Antibody recognition of a HicB family antitoxin

The target is a HicB family antitoxin from a type II toxin-antitoxin system of Acidobacteriota. Its site combines a helical face of hydrophobic and charged side chains with neighbouring strands and loops rich in acidic residues. The binder is an antibody Fv.

Target sequence: MNNLMNYKGFTAKIEFSADDNVFVGRLIGIDDIVMFEAETVEGLNNALQEAVDFHIEVCAKTGKKVKKSYSGKLLFRLPDKLHAAIAEAAARHGKSINEWGREIFETAVKK

Starting Fv: VH: QVQLVQSGAEVKKPGASVKVSCKAFGYTFTDYGIHWVRQAPGQGLEWVGWITIRSGRTNYAQKFQGRVTMTRDTSISTAYMELSRLRSDDTAVYYCARDDLIKRKLDIWGQGTMVTVSS VL: DIQMTQSPSSVSASVGDRVTIACRASESVDSGLNWYQQRPGKAPQLLIYAIVFLQSGVPSRFSGSGSGTDFTLTINSLQPEDFATYYCQQSYSETWTFGGGTKLEIK

The predicted pose of the binder on its target:
């Protein structure tokens, strides 16, 4: 189960605040800070759409390039031993780290 | 039709507390935030803090941390600001203003509440 | 806190003039820059939000520009009702701040 919502190529991470009894959303994978709140799934969807649409409008009016949440590139900071183990495992499967890692991620996101 | 209506003027002595109310009309109160902004006589605008109505989360300017409490009662669409340990330099008009949580703008303001602190 | 510095602190102008008011932030506020008008004895009113967007009901003679730390409010062809105090305000950080204000007076 993931806590992500998508709209127009942007992704928001959703968290529930039990203390405040609300959902809080934040766009991820972009430099700008864009956040929103709602009590319901419908409210979250509406808030996400409004936040993204406004962000796009601001970029257009100010001449700022619209950047979407995901480029398809990931950077990990790993312990040296784990990095070596990943490289060895990929080699045992006859694959590059990228190819083997992508297959692992594909399996993991299907859960 | 959309408006914020604040409680009446207050006269207080140093060391006392004041609680100003801000009642919302004509919109869904829980969809917005309420900010408090004050203005001493002849001076500029000073941000005091804000509250998200749905969650009740607050954030205060450093200057007021520890002396201000912002609350709301969603059943009567009313926000409150309580300022304690009043000093003469707290004499000001206190405004509430509505925050569009997406566009982050103060688009509707209350009429202001004069708080006078004098011995 | 992000410091907002307005200049000039006051300006005298005539009806029909073009006036610019500057606002500088001590650090980048991205697009989180708003402008308010306050007439004597009245509550402030929102003019412009997100640097460049005109609030509903605000005349088109008002415009905003700038980026990052340097922002400008422009009033084209001043009208009698425009003589007021103007404030910039950043909404970027967790703690909001206003500029010191610019009083626009009739010459």
């Amino acid at each position: 189960m993931n806590n992500l919502m998508n709209y127009k190529g942007f992704t928001a991470k959703i968290e529930f605040s039990a203390d405040d009894n609300v959902f809080v959303g934040r766009l991820i994978g972009i430099d700008d800070i864009v956040m929103f709140e709602a009590e319901t799934v419908e409210g979250l969807n509406n808030a996400l759409q409004e936040a993204v649409d406004f962000h796009i409008e601001v970029c257009a009016k100010t001449g700022k390039k619209v950047k979407k949440s995901y480029s398809g590139k990931l950077l990990f900071r790993l312990p040296d031993k784990l990095h070596a183990a990943i490289a060895e495992a990929a080699a045992r499967h006859g694959k590059s780290i990228n190819e083997w890692g992508r297959e692992i991620f594909e399996t993991a996101v299907k859960k | 039709q959309v408006q914020l209506v604040q409680s009446g003027a207050e006269v207080k002595k140093p060391g006392a507390s004041v609680k100003v109310s801000c009642k919302a009309f004509g919109y869904t109160f829980t969809d917005y935030g309420i900010h408090w902004v004050r203005q001493a006589p002849g001076q500029g605008l000073e941000w005091v803090g804000w509250i998200t109505i749905r969650s009740g989360r607050t954030n205060y300017a450093q200057k007021f941390q520890g002396r201000v409490t912002m609350t709301r009662d969603t059943s009567i669409s009313t926000a409150y600001m309580e300022l304690s340990r009043l000093r003469s330099d707290d004499t000001a008009v206190y405004y509430c203003a509505r925050d569009d949580l997406i566009k982050r703008k103060l688009d509707i303001w209350g009429q202001g509440t004069m708080v006078t602190v004098s011995s | 806190d992000i410091q907002m510095t307005q200049s000039p602190s006051s300006v005298s102008a005539s009806v029909g003039d073009r006036v610019t008011i500057a606002c500088r932030a001590s650090e980048s506020v991205d697009s989180g820059l708003n402008w308010y008008q306050q007439r004597p004895g009245k509550a402030p009113q929102l003019l412009i939000y997100a640097i460049v967007f005109l609030q509903s009901g605000v005349p088109s003679r008002f415009s905003g520009s700038g980026s990052g730390t340097d922002f400008t409010l422009t009033i084209n062809s001043l009208q009698p009702e425009d003589f007021a105090t103007y404030y910039c305000q950043q909404s970027y950080s967790e703690t909001w701040t206003f500029g010191g204000g610019t009083k626009l007076e009739i010459k």

H: and L: mark the binder's heavy and light chains, and target residues have no prefix. Numbering is sequential along each chain, not by an antibody scheme. All structures and mutation effects are computed predictions, not measurements.

At the start, CDR-H2 faces D20, V22 and the stretch from E37 to E39, CDR-H3 and CDR-L2 meet the helical surface from E50 to T62, and CDR-L1 lies near D32 and K64. Each round mutates the baseline, the best design so far, and only predicted improvements are carried forward.

In round 1, A to F at position L:50 is predicted to preserve affinity. This CDR-L2 alanine rests against F54, and phenylalanine reaches V58 as well. There seems to be room for a ring, but the added hydrophobic contact brings no evident benefit, so alanine stays.

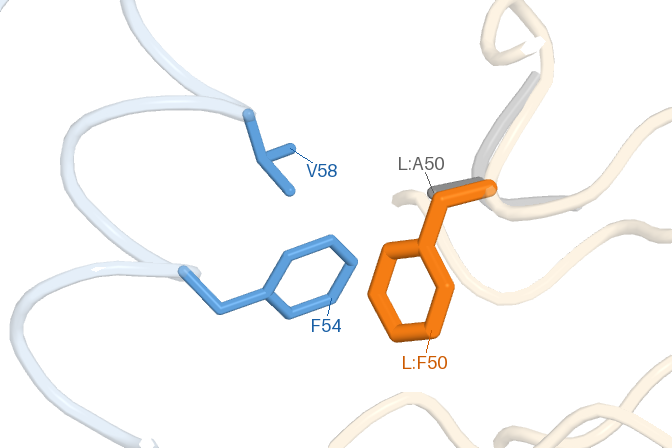
A to F at L:50 beside F54 and V58, with the old side chain gray, the new one orange and target residues blue. In every panel, a dashed line is a polar contact in that particular model; only those that persist from model to model count as bonds in the text.

Round 2, R to F at position H:54, probably gives looser binding than the baseline in the model. The CDR-H2 arginine lies against V22, A38 and E39 and forms a salt bridge with E39. Phenylalanine cannot be placed reliably, but its inability to pair with a carboxylate is a plausible cause.

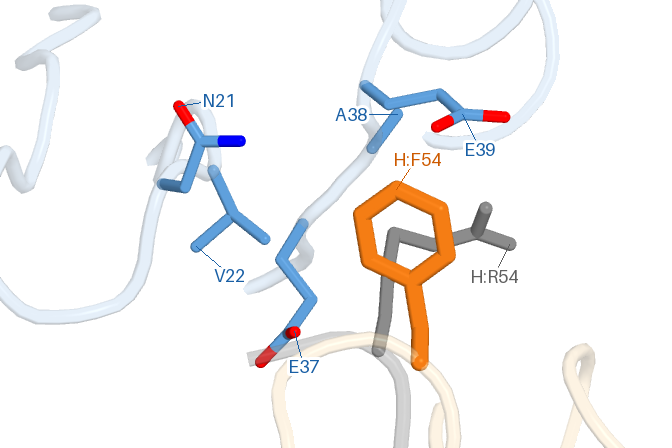
R to F at H:54, with V22, A38 and E39.

Round 3 combines I to M at position H:102 with A to D at position L:50, and greatly weakens the predicted association. The CDR-H3 isoleucine touches E50 and A51, and the alanine touches F54. Neither replacement has a dependable modelled position. A carboxylate beside F54 may be costly to desolvate, but its effect cannot be separated from methionine's.

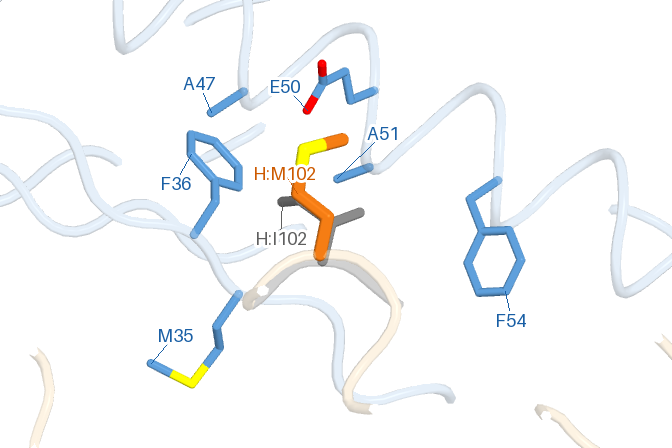
I to M at H:102, laid onto the earlier design's pose near F36, E50 and A51.

The round 4 variant, R to H at position H:54 with V to Q at position L:52, is expected to lower affinity sharply. Histidine is shorter than the arginine that reaches E39, and mostly neutral. Glutamine puts a polar group where the CDR-L2 valine meets K61 and T62. The new contacts are uncertain, and either mutation could be responsible.

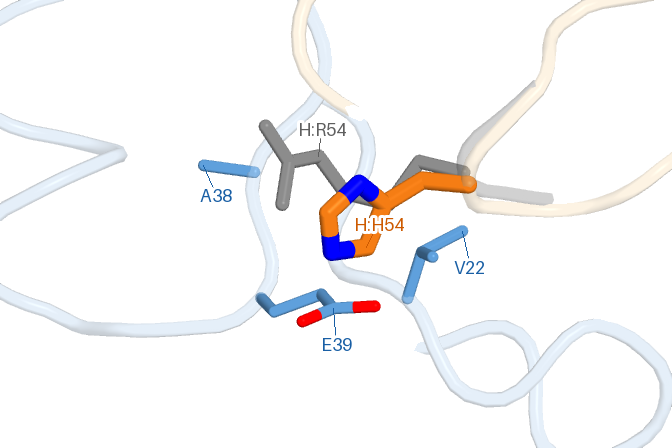
R to H at H:54, laid onto the earlier design's pose beside V22, A38 and E39.

Round 5, R to W at position H:54, is computed to bind more loosely than the baseline. Tryptophan offers ample surface for V22 and A38, although where it settles is unclear. Bulk apparently does not replace the charge that pairs with E39.

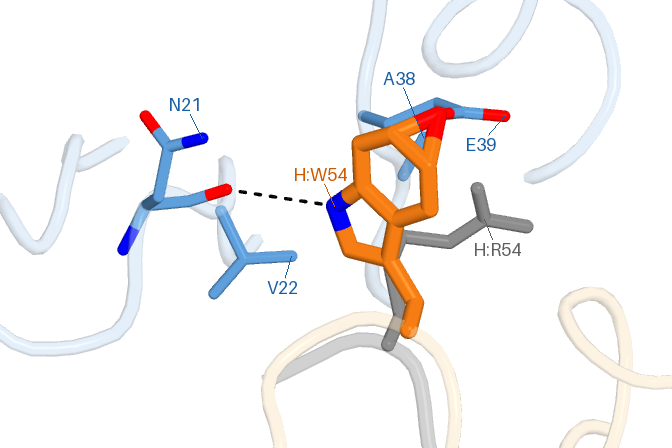
R to W at H:54, with N21, V22, A38 and E39.

In round 6, V to W at position L:52 weakens the modelled association. Valine fits against K61 and T62, whereas the indole finds no well-defined position. It may be too large for this part of the helical face.

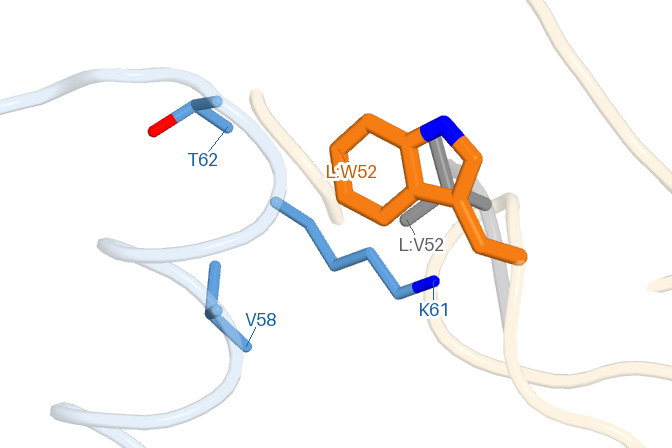
V to W at L:52, with V58, K61 and T62.

The round 7 variant, V to Y at position L:52, is predicted to lower affinity. Its contacts are also unresolved, but the tyrosine and tryptophan results together suggest that K61 and T62 suit a compact neighbour.

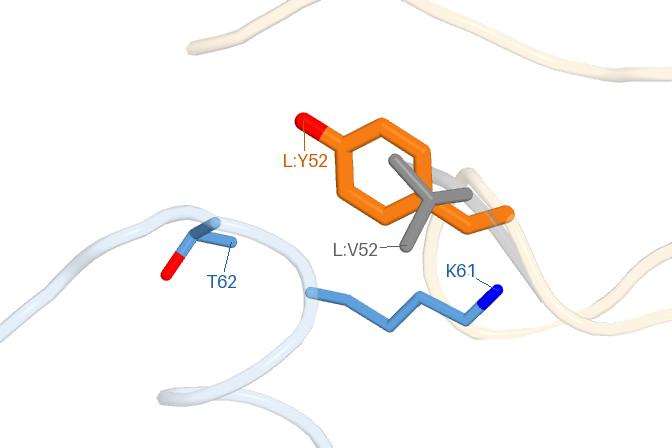
V to Y at L:52, with K61 and T62.

Round 8, Y to L at position L:49, is expected to loosen binding. This framework tyrosine leans on F54, and the model cannot say where leucine lies. Leucine is hydrophobic but lacks the reach and flat ring that may suit an aromatic partner.

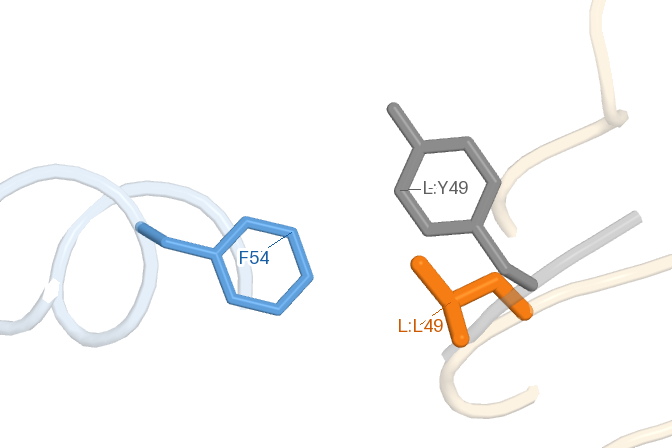
Y to L at L:49, beside F54.

Round 9 pairs D to M at position H:99 with Y to H at position L:92, and strengthens the predicted association. In CDR-L3, tyrosine only grazes I33, while the smaller histidine settles against it. Neither residue at H:99, in CDR-H3, keeps a steady hold on the target, and H:R54 loses its contact with A38. Closer packing on I33 could help, as could removing a negative charge from a binder facing an acidic site, but neither is tested alone. Both mutations enter the baseline.

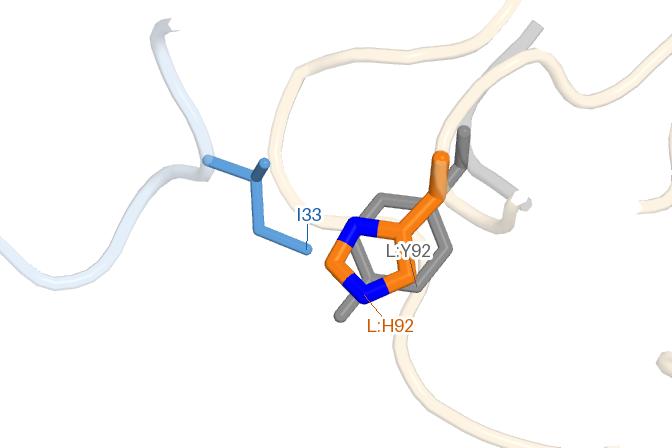
Y to H at L:92, beside I33.

The round 10 variant, R to Y at position H:54, has lower computed affinity than this new baseline. Tyrosine still touches E39, but a hydrogen bond replaces the salt bridge. A neutral donor seems a poor substitute for a cation, in keeping with the earlier replacements here.

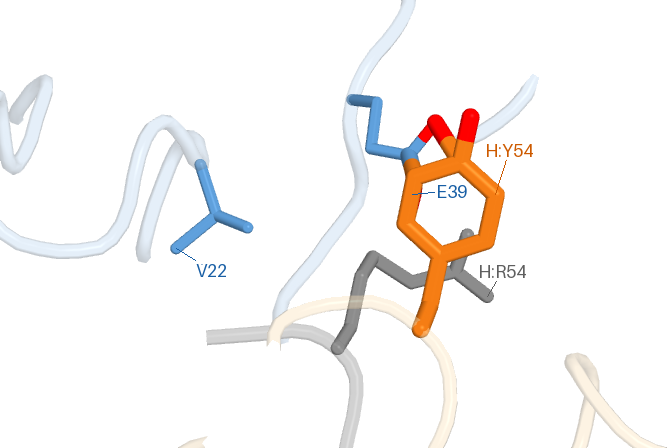
R to Y at H:54, with V22 and E39.

Round 11, K to V at position H:103, is predicted to bind far more loosely. Both side chains contact F54 from CDR-H3, but with valine, H:R57 loses its salt bridge to E37, L:F53 leaves F54, and L:D30 approaches the like-charged D31. These scattered changes suggest that exchanging a long cation for a short, branched residue alters how the whole Fv sits.

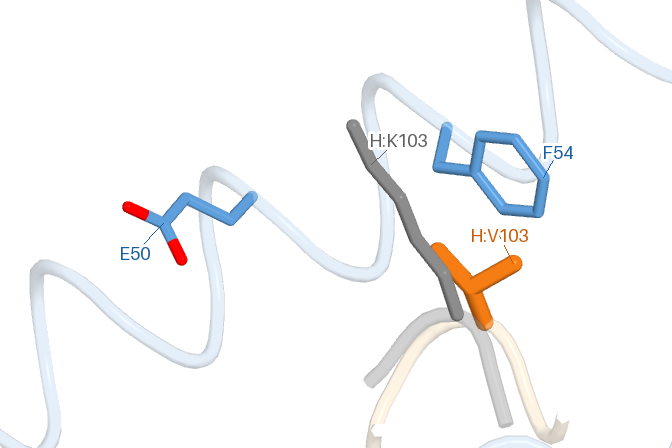
K to V at H:103, with E50 and F54.

In round 12, L to I at position H:101 strengthens the modelled association. Leucine only brushes M35 and E37, and isoleucine adds an equally faint touch on F36. Elsewhere, H:S55 gains a hydrogen bond to E37 and H:R104 comes to rest on I33, although L:D30 moves near D31. Branching closer to the backbone may reshape CDR-H3 and so help indirectly. The isoleucine is carried forward.

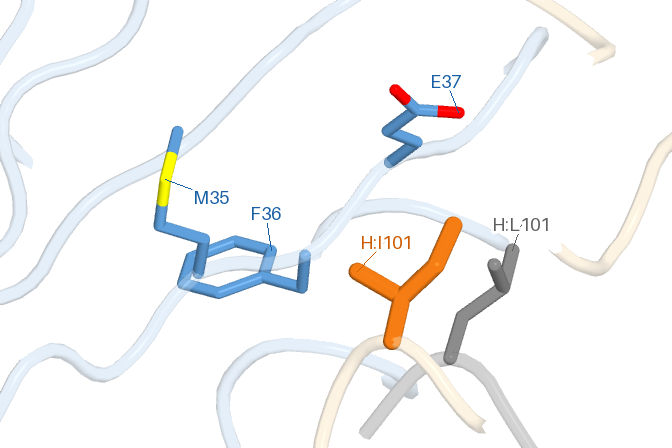
L to I at H:101, with M35, F36 and E37.

The round 13 variant, S to H at position L:31 with A to E at position L:50, is expected to lower affinity greatly. The CDR-L1 serine makes hydrogen bonds to D32, including a backbone bond, and histidine trades them for contact with V58. Alanine, by now against V58, gives way to a glutamate against F54. The contacts of H:I102 with F36 and H:R104 with I33 disappear. Lost bonds and packing, with an acid on a hydrophobic surface, plausibly outweigh the relief of L:D30 moving away from D31, though each mutation's share is unknown.

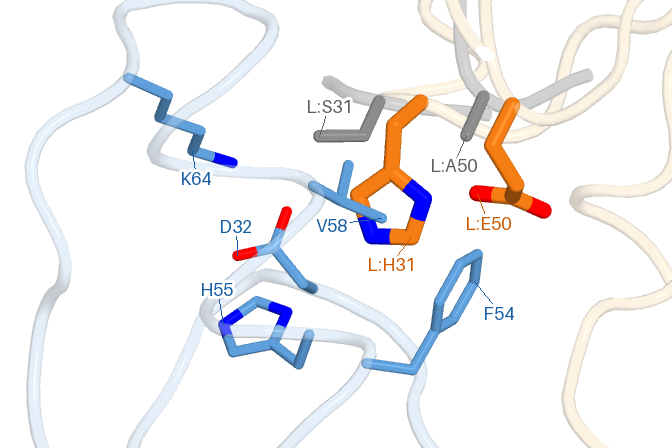
S to H at L:31 and A to E at L:50, with D32, F54 and V58.

Round 14, S to Y at position H:55 with Y to F at position L:49, gives much looser predicted binding. Serine's hydrogen bond to E37 is replaced by a ring spread across D20, V22, E37 and E39, while L:49 stays on F54. H:R54 loses both V22 and its salt bridge with E39, and H:I102 loses F36. The new tyrosine may crowd the adjacent arginine, but the missing hydroxyl at L:49 could also matter.

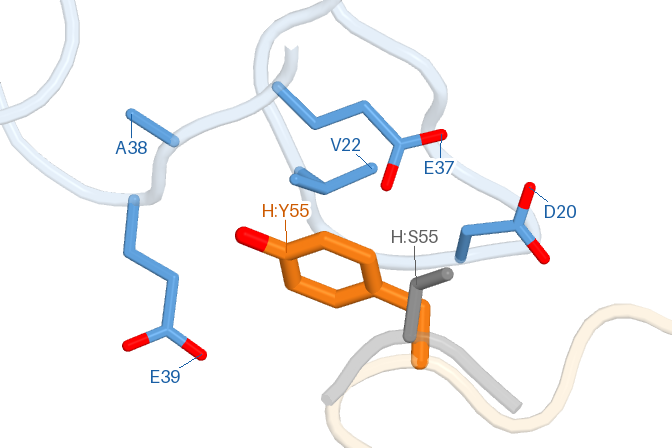
S to Y at H:55 near D20, V22, E37 and E39, with the old binder laid onto the new pose.

In round 15, F to E at position L:53 weakens the computed association. The CDR-L2 phenylalanine spans F54, E57, V58 and K61. Glutamate keeps much of that contact and forms a salt bridge with K61, but brings its charge close to E57. Elsewhere, E37 exchanges its hydrogen bond with H:S55 for a salt bridge with H:R54, and H:I102 reaches A47. These gains apparently cannot repay the repulsion and the loss of the ring.

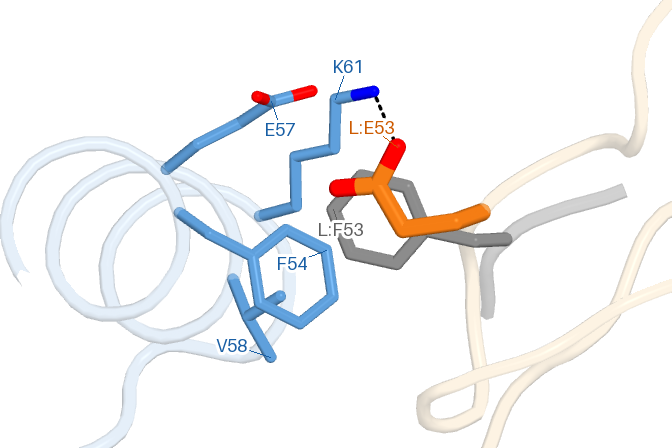
F to E at L:53, with F54, E57, V58 and K61.

The round 16 variant, I to M at position H:102 with S to L at position L:93, is predicted to lower affinity steeply. Isoleucine contacts F36, E50 and A51, whereas methionine lies on A51 and F54. In CDR-L3, leucine loses serine's slight touch on I33, and E37 again switches from H:S55 to H:R54. Flexible methionine may fit less well than isoleucine, but here, as in round 3, a second mutation clouds the cause.

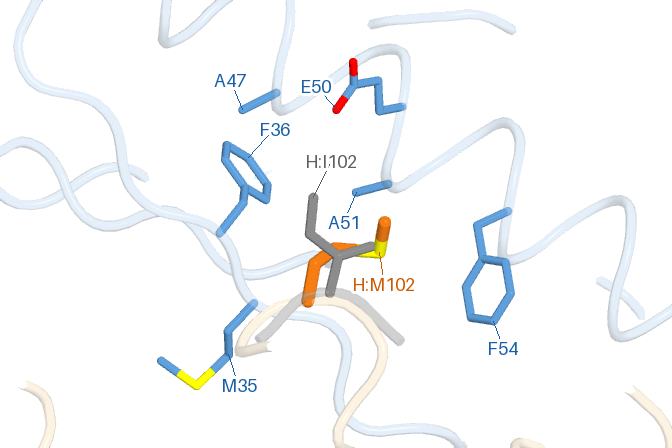
I to M at H:102, with F36, E50, A51 and F54.

Round 17, D to Y at position L:30, is modelled as binding more tightly than the baseline. The CDR-L1 aspartate forms a salt bridge with K64 but presses against the like charges of D31 and D32. Tyrosine simply rests on D31. Removing the repulsion appears to be worth more than the salt bridge, and the mutation is kept.

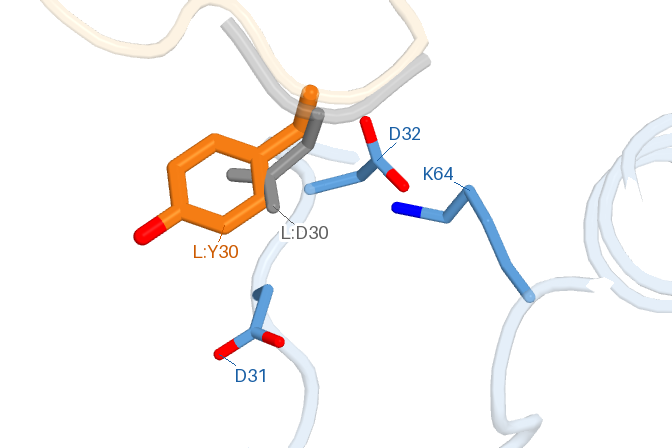
D to Y at L:30, with D31, D32 and K64.

The best design overall carries D to M at H:99, L to I at H:101, D to Y at L:30 and Y to H at L:92. It is predicted to bind far better than the starting Fv, and its interface is modelled with confidence.

Final Fv: VH: QVQLVQSGAEVKKPGASVKVSCKAFGYTFTDYGIHWVRQAPGQGLEWVGWITIRSGRTNYAQKFQGRVTMTRDTSISTAYMELSRLRSDDTAVYYCARMDIIKRKLDIWGQGTMVTVSS VL: DIQMTQSPSSVSASVGDRVTIACRASESVYSGLNWYQQRPGKAPQLLIYAIVFLQSGVPSRFSGSGSGTDFTLTINSLQPEDFATYYCQQSHSETWTFGGGTKLEIK

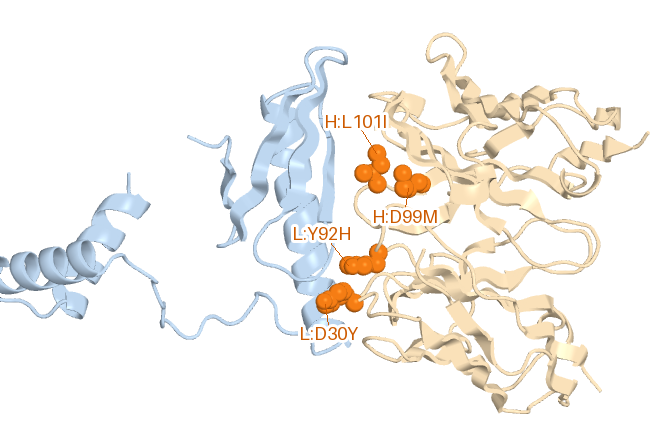
The final complex, with the target pale blue, the binder pale orange and side chains that differ from the start as orange spheres.

Along the acidic strands and loops, the predictions favor arginine at H:54 to pair with E39, and a neutral residue such as tyrosine at L:30 beside D31. Small, hydrogen-bonding serines at L:31 and H:55 also seem worth keeping, though the evidence comes from paired mutations. On the helical face, they favor aromatic rings at L:49 and L:53 and a long lysine at H:103, all gathered around F54, with compact valine at L:52 against K61 and T62. Isoleucine is preferred at H:101 and, less certainly, at H:102, while methionine at H:99 and histidine at L:92 are supported only together.

The same predictions argue against aromatic rings at H:54 or L:52 and against acids at L:30, L:53 and probably L:50, where alanine or phenylalanine serves. On this target, a salt bridge to lysine appears to be a poor bargain when it places the binder's carboxylate beside one of the target's own.